# Side-chain replacements in a minibinder against a DUF2390 protein

The target was a DUF2390 domain-containing protein from Thioalkalivibrio sp., possibly just one domain of it: MSPSPRPPDPEAFWSFAVAAWDRADVRDLLLRWQEQHGIDVIFLLFACWLPQALPPAHWTALESAATDWNTTVTRRIRALRRRVRTIDWPQGYEAALGLELASERIEATWLARATGTAEDPIRRPDLDQRIGCLFGQLPPAERTAFLAAIRPRP

The starting design was a 67-residue minibinder: DDDDDDPDDIKDIEKEIDDLIKRLQRIYEPFVKSRDSDDDDDDDDVLISLLRELIQALLDLYKKAKR

This is the structural model for those sequences.
């Protein structure tokens, strides 16, 4: 029998998300998607990272919880950060940026926990299909280019 | 409107911070009250700690905004 299954590791996911964000081409596209399509960047990156299959109902539950957190916490902190920028308060702006990052880390941790332990992990999920299902509002050519950019290297 | 010449920009920021603190306290309160459960307590402790840190950071920002 295989080793005890483990839930997804939130620190491993967070490291992936930080690494993706450190790449300017990836970051610029994510920011554009966030602004133009209202994309929850943390949930998108989680769907790209998660190395296991989930039933559609489980994805729906994760998306619903991520949307609730994003719309009631993270987006409001982001709006706060933007408001603070307009009043020339650099220390407040840096604090608000830190708050936004912290709210995203809470979402990342929660997604990993809410996913739970996989019984049959899949080493390489079909990301084109997964992302097409979850983020069908995004232009297909941009999705394809994004997935090529973020594919992990063995 | 964002063209409002804004002695009230600070009040808008204070209102947003206050609303966020209230939302986060409503999330935080069930975790604190469920501490008599023994299953997966270390996982709950991590989320409680992250939520507490976020609430404290918002309170600190609120104090700075009131200056």
């Amino acid at each position: 029998m295989s080793p005890s299954p483990r839930p997804p590791d939130p620190e491993a996911f967070w490291s992936f998300a930080v690494a993706a964000w450190d790449r300017a081409d990836v970051r610029d596209l994510l920011l554009r998607w966030q602004e133009q399509h209202g994309i929850d960047v943390i949930f998108l990156l989680f769907a790209c990272w998660l190395p296991q299959a989930l039933p559609p109902a489980h994805w729906t539950a994760l998306e619903s919880a991520a949307t609730d957190w994003n719309t009631t916490v993270t987006r409001r902190i982001r709006a706060l950060r933007r408001r603070v920028r307009t009043i020339d308060w650099p220390q407040g702006y840096e604090a608000a940026l830190g708050l936004e990052l912290a709210s995203e880390r809470i979402e990342a941790t929660w997604l990993a926990r809410a996913t739970g332990t996989a019984e049959d992990p899949i080493r390489r999920p079909d990301l084109d299909q997964r992302i097409g299902c979850l983020f069908g509002q995004l232009p297909p050519a941009e999705r394809t280019a994004f997935l090529a950019a973020i594919r992990p290297r063995p | 409107d964002d063209d409002d010449d804004d002695p009230d920009d600070i009040k808008d920021i204070e209102k947003e911070i206050d609303d966020l603190i209230k939302r986060l306290q409503r999330i935080y309160e069930p975790f604190v009250k469920s501490r008599d459960s023994d299953d997966d307590d270390d996982d709950d402790d991590v989320l409680i700690s992250l939520l507490r840190e976020l609430i404290q950071a918002l309170l600190d920002l609120y104090k700075k905004a009131k200056r």

The site was largely helical. It combined hydrophobic target residues, including Trp69, Ile77, Leu80, Leu99 and Ile106, with the basic Arg76, Arg83, Arg105 and Arg113, while a loop supplied Ile87 and Trp89. The binder lay against it with two helices.

Every structure and every effect on binding described here came from computation, and none from experiment. Each trial was compared with the parent sequence, meaning the best design up to that point.

## Trial 1: Leu20→Val

Leu20→Val, in the binder's first helix, gave a poorer predicted binder. The leucine had rested against the target's Arg76 and Ile77, and the variant could not be placed reliably. Valine is shorter and less suited to a helix, and either property may have mattered.

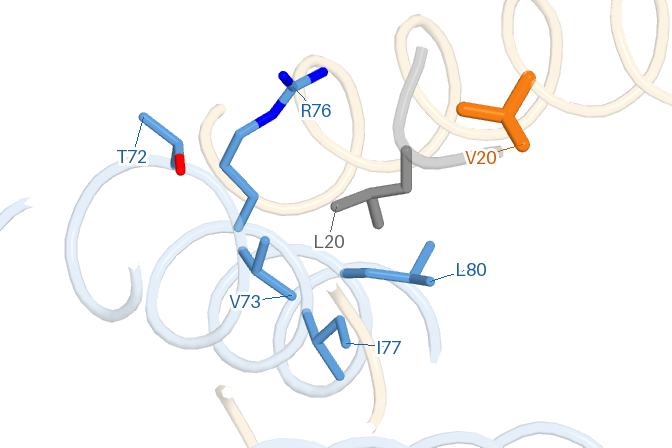
Leu20→Val laid onto the parent's pose near target Val73, Arg76 and Ile77, with the old side chain gray, the new one orange and target residues blue. In every panel, a dashed line is a polar contact in that particular model; the text counts only contacts that most of the models share.

## Trial 2: Leu58→Trp

Leu58→Trp, in the binder's second helix, ranked lower. Leucine had made a simple hydrophobic contact with target Leu99, whereas the tryptophan variant had no dependable binding geometry. The indole ring may have been too bulky for the space.

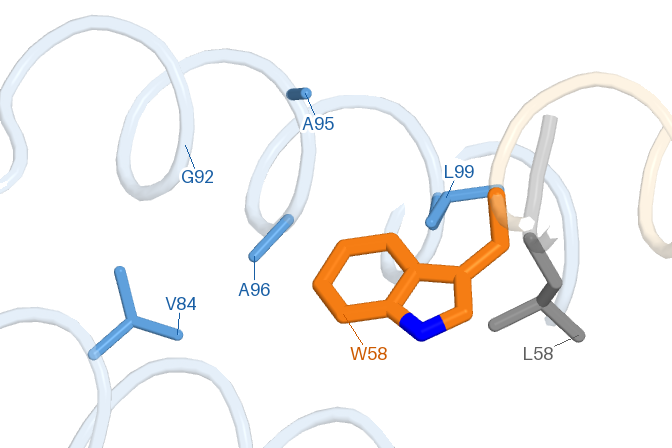
Leu58→Trp with target Val84, Ala95 and Leu99.

## Trial 3: Arg23→Ile

Arg23→Ile, in the binder's first helix, gave a much better predicted binder. The arginine had lain against target Thr72, while the isoleucine met target Arg76. Binder Ile27 also gained contact with target Trp110, and binder Leu50 with target Arg105.

The replacement probably helped by removing a positive charge near the target's Arg76 and offering a nonpolar surface to the aliphatic part of that side chain. It was carried forward into the new parent sequence.

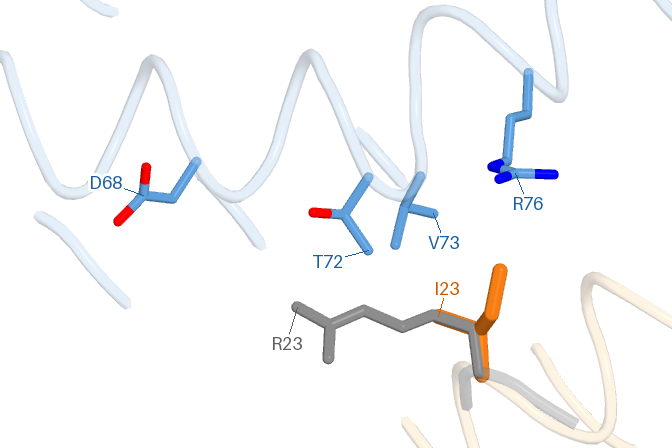
Arg23→Ile with target Thr72, Val73 and Arg76.

## Trial 4: Asp9→Ser, Leu54→Gly and Ala65→Val

Together, Asp9→Ser, Leu54→Gly and Ala65→Val ranked far lower, and no trustworthy complex emerged. In the parent sequence, binder Asp9 had formed a salt bridge with target Arg83 and touched Ile87. Binder Leu54 had sat among the target's Ile77, Leu99, Ser103 and Ile106, and binder Ala65 against target Trp89. Glycine would empty a hydrophobic space and loosen the helix, but this trial could not apportion the loss.

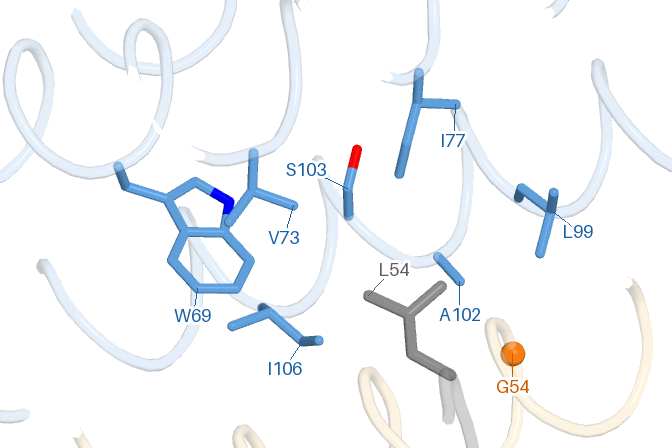
Leu54→Gly laid onto the parent's pose among target Ile77, Leu99, Ser103 and Ile106.

## Trial 5: Leu51→Trp

Leu51→Trp, in the binder's second helix, was predicted to be deleterious. Leucine had spanned target Trp69 and Ile106, but tryptophan kept only Trp69. Binder Ile27 and Leu47 also lost target Trp110, which suggested that the larger ring had disturbed the neighbouring packing.

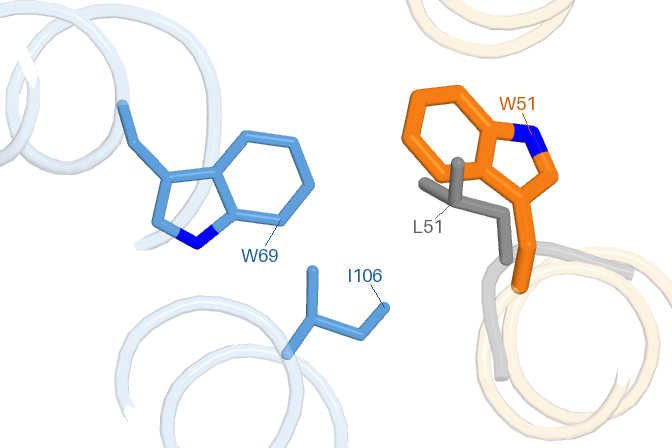
Leu51→Trp with target Trp69 and Ile106.

## Trial 6: Leu50→Trp

The neighbouring replacement, Leu50→Trp, made a much poorer predicted binder. The new ring retained the leucine's contacts with target Arg105 and Ile106 but lost Thr109. That modest change hardly explained so large a penalty, though a broad, rigid ring may have fitted awkwardly against the target helix.

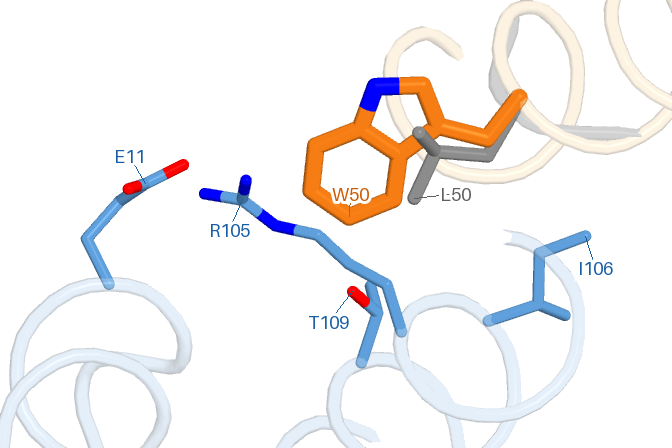
Leu50→Trp with target Arg105, Ile106 and Thr109.

## Trial 7: Asp9→Met, Leu51→Ile and Leu54→Ser

The combination of Asp9→Met, Leu51→Ile and Leu54→Ser was predicted to be strongly deleterious, leaving the binder's placement uncertain. It removed the charge that had paired with target Arg83, reshaped the side chain against target Trp69 and Ile106, and put a small polar group near target Ile77 and Leu99. Serine seemed ill suited to those surroundings, although its effect was not isolated.

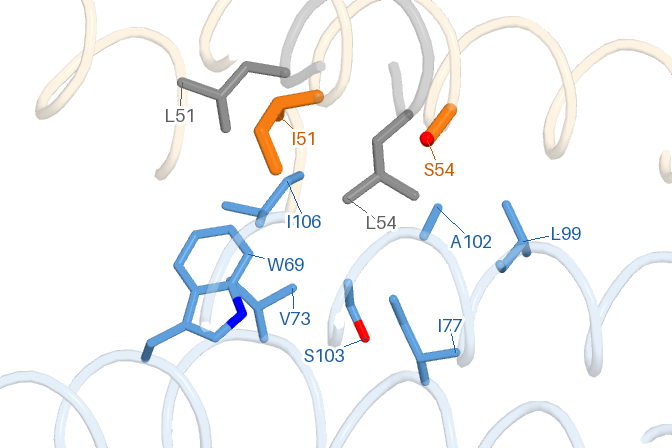
Leu54→Ser and Leu51→Ile laid onto the parent's pose near target Trp69, Ile77, Leu99 and Ile106.

## Trial 8: Ile13→Pro

Ile13→Pro, in the binder's first helix, ranked much lower. Isoleucine had nestled among target Leu80, Arg83, Val84 and Ile87, whereas proline only grazed Leu80, Arg83 and Ile87. Binder Asp12 lost its salt bridge to target Arg83, and binder Asp9 lost target Ile87.

Proline cannot donate a backbone hydrogen bond, so it probably distorted this end of the helix. New contacts from binder Ile10 to target Arg83 and binder Leu61 to target Ala95 did not compensate.

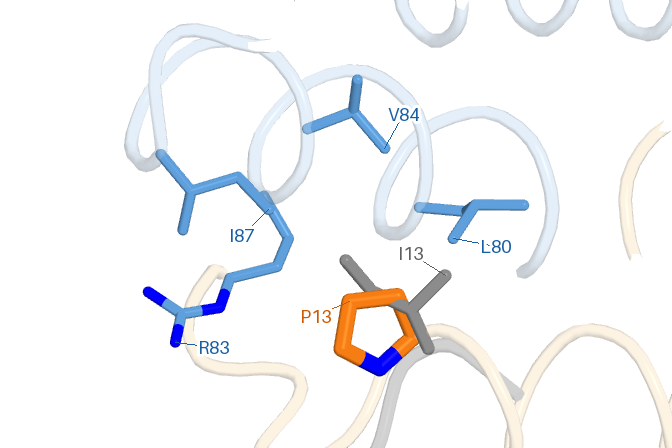
Ile13→Pro with target Leu80, Arg83, Val84 and Ile87.

## Trial 9: Leu54→Met

Leu54→Met, in the binder's second helix, gave a far poorer predicted binder. Methionine kept target Leu99 and Ser103 and picked up Ala102, but gave up Ile77 and Ile106. Other contacts along the helix shifted, with binder Leu47 gaining target Ile106 and binder Leu50 losing target Thr109. Hydrophobicity alone was apparently insufficient, and leucine's forked tip probably served to reach both of the target isoleucines.

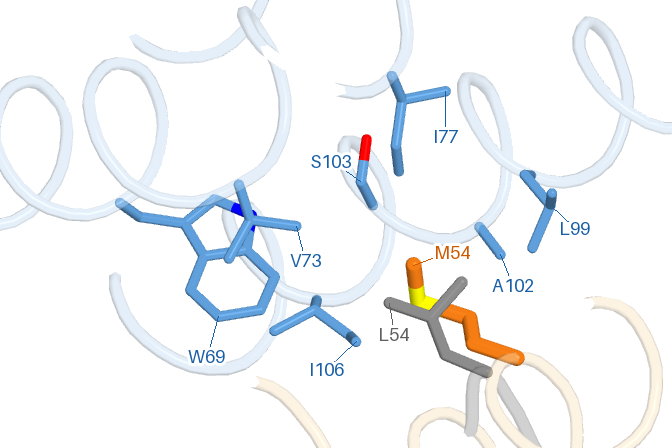
Leu54→Met with target Ile77, Leu99, Ala102, Ser103 and Ile106.

## Trial 10: Ile27→Ala

Ile27→Ala, late in the binder's first helix, was predicted to be highly deleterious. Isoleucine had touched target Trp69 and Trp110, while alanine made no persistent contact. Binder Phe31 also lost target Trp110, binder Leu20 lost target Val73, and binder Asp9 lost target Ile87. Such widespread losses suggested that bulk at this position helped seat the whole helix.

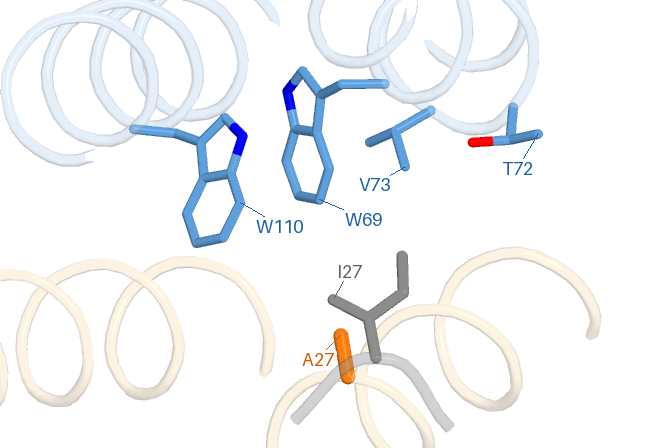
Ile27→Ala with target Trp69, Val73 and Trp110.

## Trial 11: Leu54→Glu

With Leu54→Glu, the binder ranked far lower and had no well-defined position on the target. The leucine's neighbours had included target Ile77, Leu99 and Ile106. A carboxylate there would probably have to shed its water without finding an opposite charge.

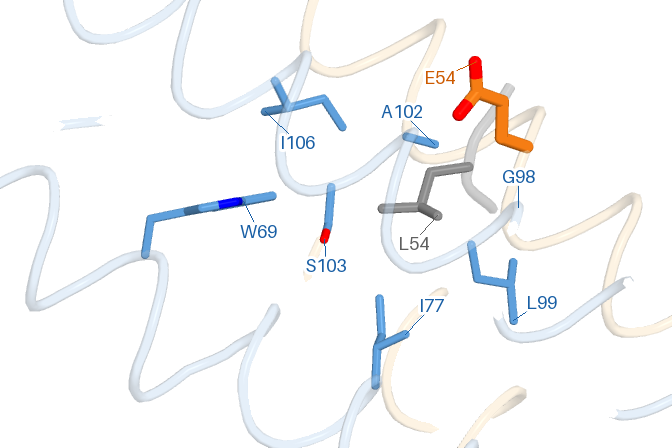
Leu54→Glu laid onto the parent's pose among target Ile77, Leu99, Ser103 and Ile106.

## Trial 12: Ile13→Thr, Leu51→His and Ala57→Tyr

Ile13→Thr, Leu51→His and Ala57→Tyr together produced a much poorer predicted binder, with no reliable model of the complex. The first two added polarity where the binder had covered the target's Leu80 and Val84, and its Trp69 and Ile106, respectively. The third put a large ring where alanine had just brushed target Leu99. Any of them could have contributed.

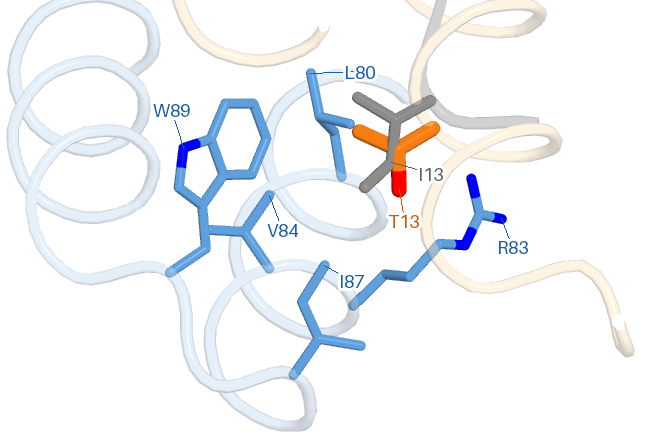
Ile13→Thr with target Leu80, Arg83, Val84 and Ile87.

## Trial 13: Ile17→Asp

Ile17→Asp, in the binder's first helix, was predicted to be severely deleterious. Isoleucine had leaned on target Leu80, and the variant could not be positioned with confidence. Aspartate is short, charged and a weak helix former, so it may have compromised both that contact and the binder's own fold.

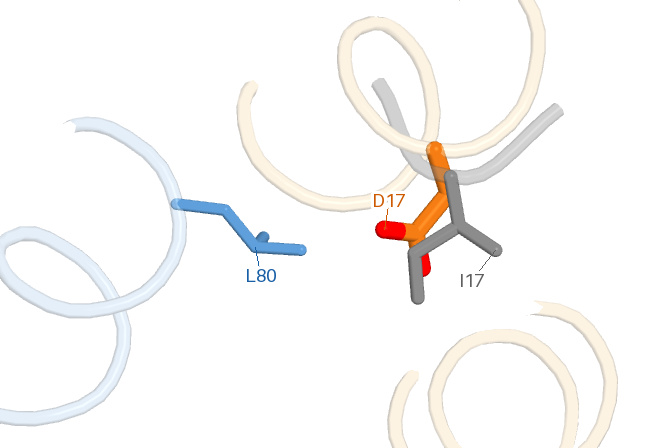
Ile17→Asp with target Leu80.

## Trial 14: Leu50→Ile

Leu50→Ile ranked much lower, although it only moved a methyl group. Leucine had lain along target Arg105, Ile106 and Thr109, but the isoleucine variant yielded no convincing arrangement. Branching next to the backbone may have restricted the side chain's reach or strained the binder's second helix.

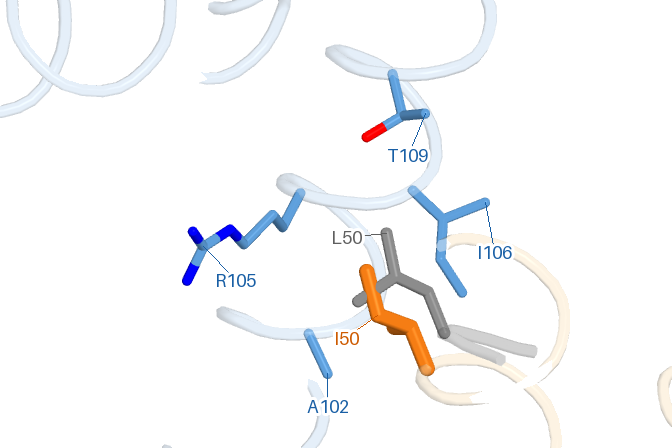
Leu50→Ile with target Arg105, Ile106 and Thr109.

## Trial 15: Leu54→Ala

Leu54→Ala made a far poorer predicted binder, again without a secure placement. Alanine is nonpolar and favors helices, so the likeliest cause was the loss of the volume that had filled the space among target Ile77, Leu99 and Ile106. By extension, glycine or serine here might have been enough to explain trials 4 and 7.

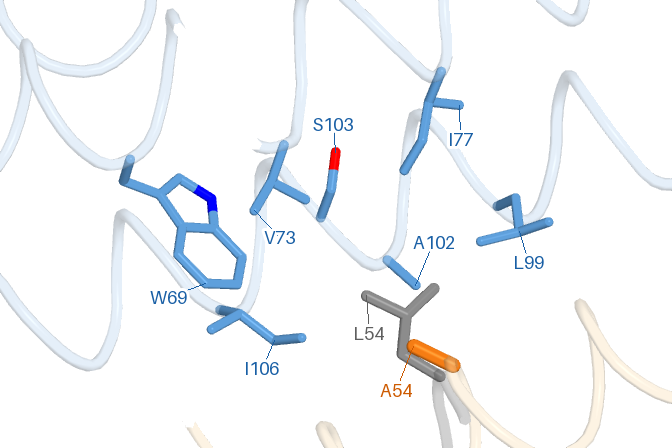
Leu54→Ala with target Ile77, Leu99, Ser103 and Ile106.

## Trial 16: Ile17→Val

Ile17→Val ranked lower. Valine preserved the contact with target Leu80, and binder Leu54 even gained one with target Trp69, so the contacts did not account for the decline. The missing carbon may have loosened local packing, though the penalty was milder than with aspartate.

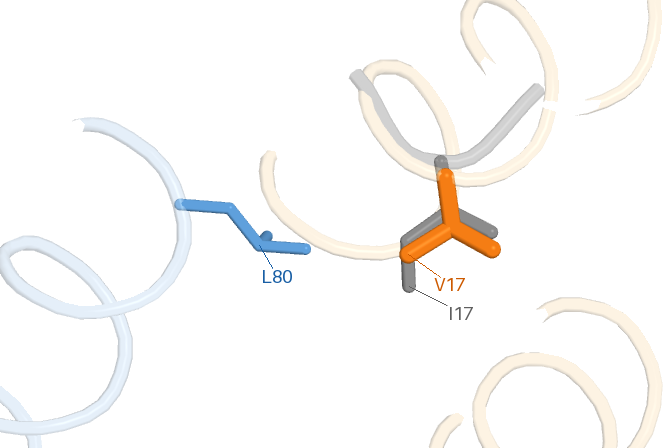
Ile17→Val with target Leu80.

## Trial 17: Asp9→Val

Asp9→Val, near the start of the binder's first helix, was predicted to be beneficial. Valine gave up the salt bridge to target Arg83 and kept the contact with target Ile87. A nonpolar side chain probably suited that isoleucine better, and the ion pair may have been worth little with binder Asp12 also available to target Arg83. The variant became the parent sequence.

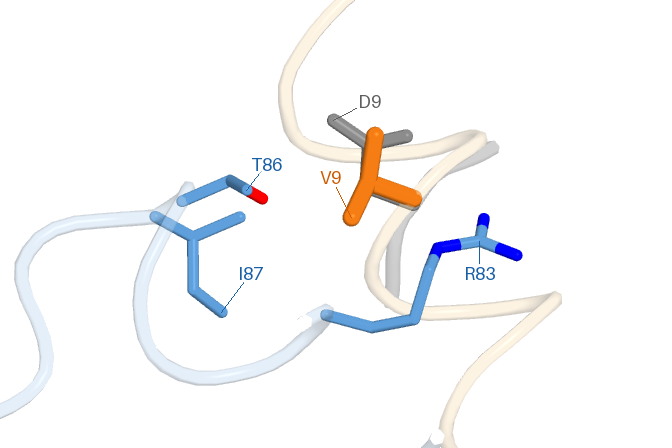
Asp9→Val with target Arg83, Thr86 and Ile87.

## Trial 18: Asp2→Ile, Asp43→Ile and Val46→Leu

Asp2→Ile, Asp43→Ile and Val46→Leu together gave a better predicted binder. Binder position 2, in a loop, made no lasting target contact before or after. Early in the second helix, Asp43 had also lacked a stable partner in the parent sequence, whereas Ile43 reached target Pro7, Pro10, Ala112 and Arg113. Binder Val46 had only skimmed target Thr109, while Leu46 settled against it and against Pro10 and Glu11.

Extending the nonpolar interface toward the target's N-terminal prolines plausibly outweighed the loss of contact between binder Ile27 and target Trp69. No replacement could be credited individually, and all three entered the parent sequence.

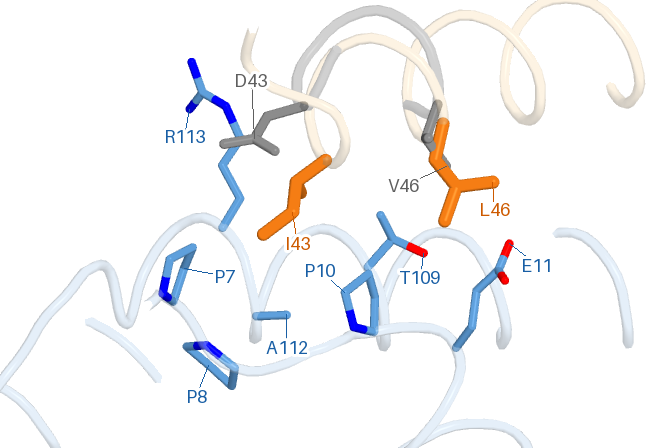
Asp43→Ile and Val46→Leu with target Pro7, Pro10, Glu11, Thr109, Ala112 and Arg113.

## Trial 19: Ile13→Val, Ser49→Ala and Leu50→Arg

Ile13→Val, Ser49→Ala and Leu50→Arg were predicted to be about neutral as a set. Binder Val13 kept target Leu80 and Val84 but lost Arg83, and position 49 made no steady contact either way. Binder Arg50 retained the leucine's contacts with target Arg105 and Ile106 and added a salt bridge to Glu11, while bringing its charge close to that of Arg105.

Elsewhere, binder Val9 and Ile10 gained contacts, while binder Asp12, Ile17 and Leu46 lost some. Gains and losses may have cancelled, and the parent sequence was retained.

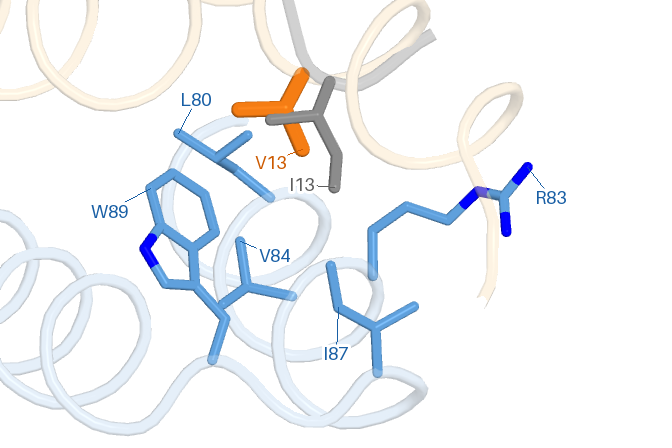
Ile13→Val with target Leu80, Arg83, Val84 and Ile87.

## The resulting design

The best design came from trial 18 and carried Asp2→Ile, Asp9→Val, Arg23→Ile, Asp43→Ile and Val46→Leu. It ranked far higher than the starting design, and its interface was predicted with confidence.

Its sequence was: DIDDDDPDVIKDIEKEIDDLIKILQRIYEPFVKSRDSDDDDDIDDLLISLLRELIQALLDLYKKAKR

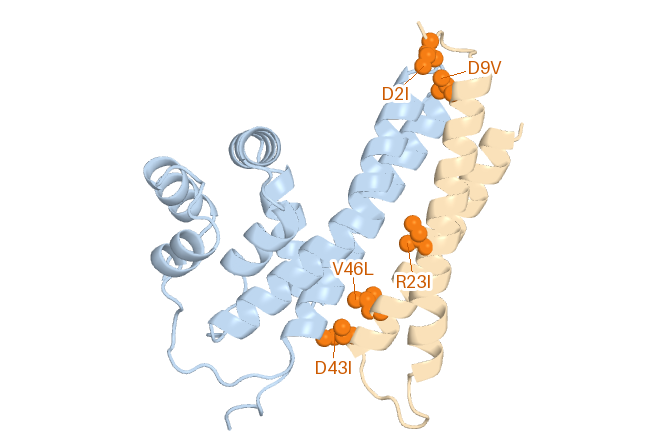
The final complex, with the target pale blue, the binder pale orange and the side chains that differ from the start shown as orange spheres.

## What the predictions favor

The predictions favored two intact helices with closely fitted aliphatic side chains. On the binder's second helix, position 54 needed leucine to meet target Ile77, Leu99 and Ile106, and leucine was also preferred at 51 and 58. At 50, leucine outranked tryptophan and isoleucine, while arginine was tolerated in one combination.

On the binder's first helix, Ile13 and Ile17 covered target Leu80, and Leu20 met target Val73, Arg76 and Ile77. Isoleucine was strongly preferred to alanine at binder position 27, although its direct contacts did not persist in the final model.

The gains came with nonpolar residues at the margins: binder Val9 by target Ile87, binder Ile23 by target Arg76 and, as part of a joint change, binder Ile43 and Leu46 by target Pro10. Acidic binder residues still had a place, with Asp12, Glu16 and Asp44 pairing with target Arg83, Arg76 and Arg113, respectively, though their value was not tested directly.

The modelled binder changes to avoid were tryptophan at 50, 51 or 58, shorter side chains at 17, 20, 27 or 54, methionine at 54, a negative charge at 17 or 54, and proline at 13.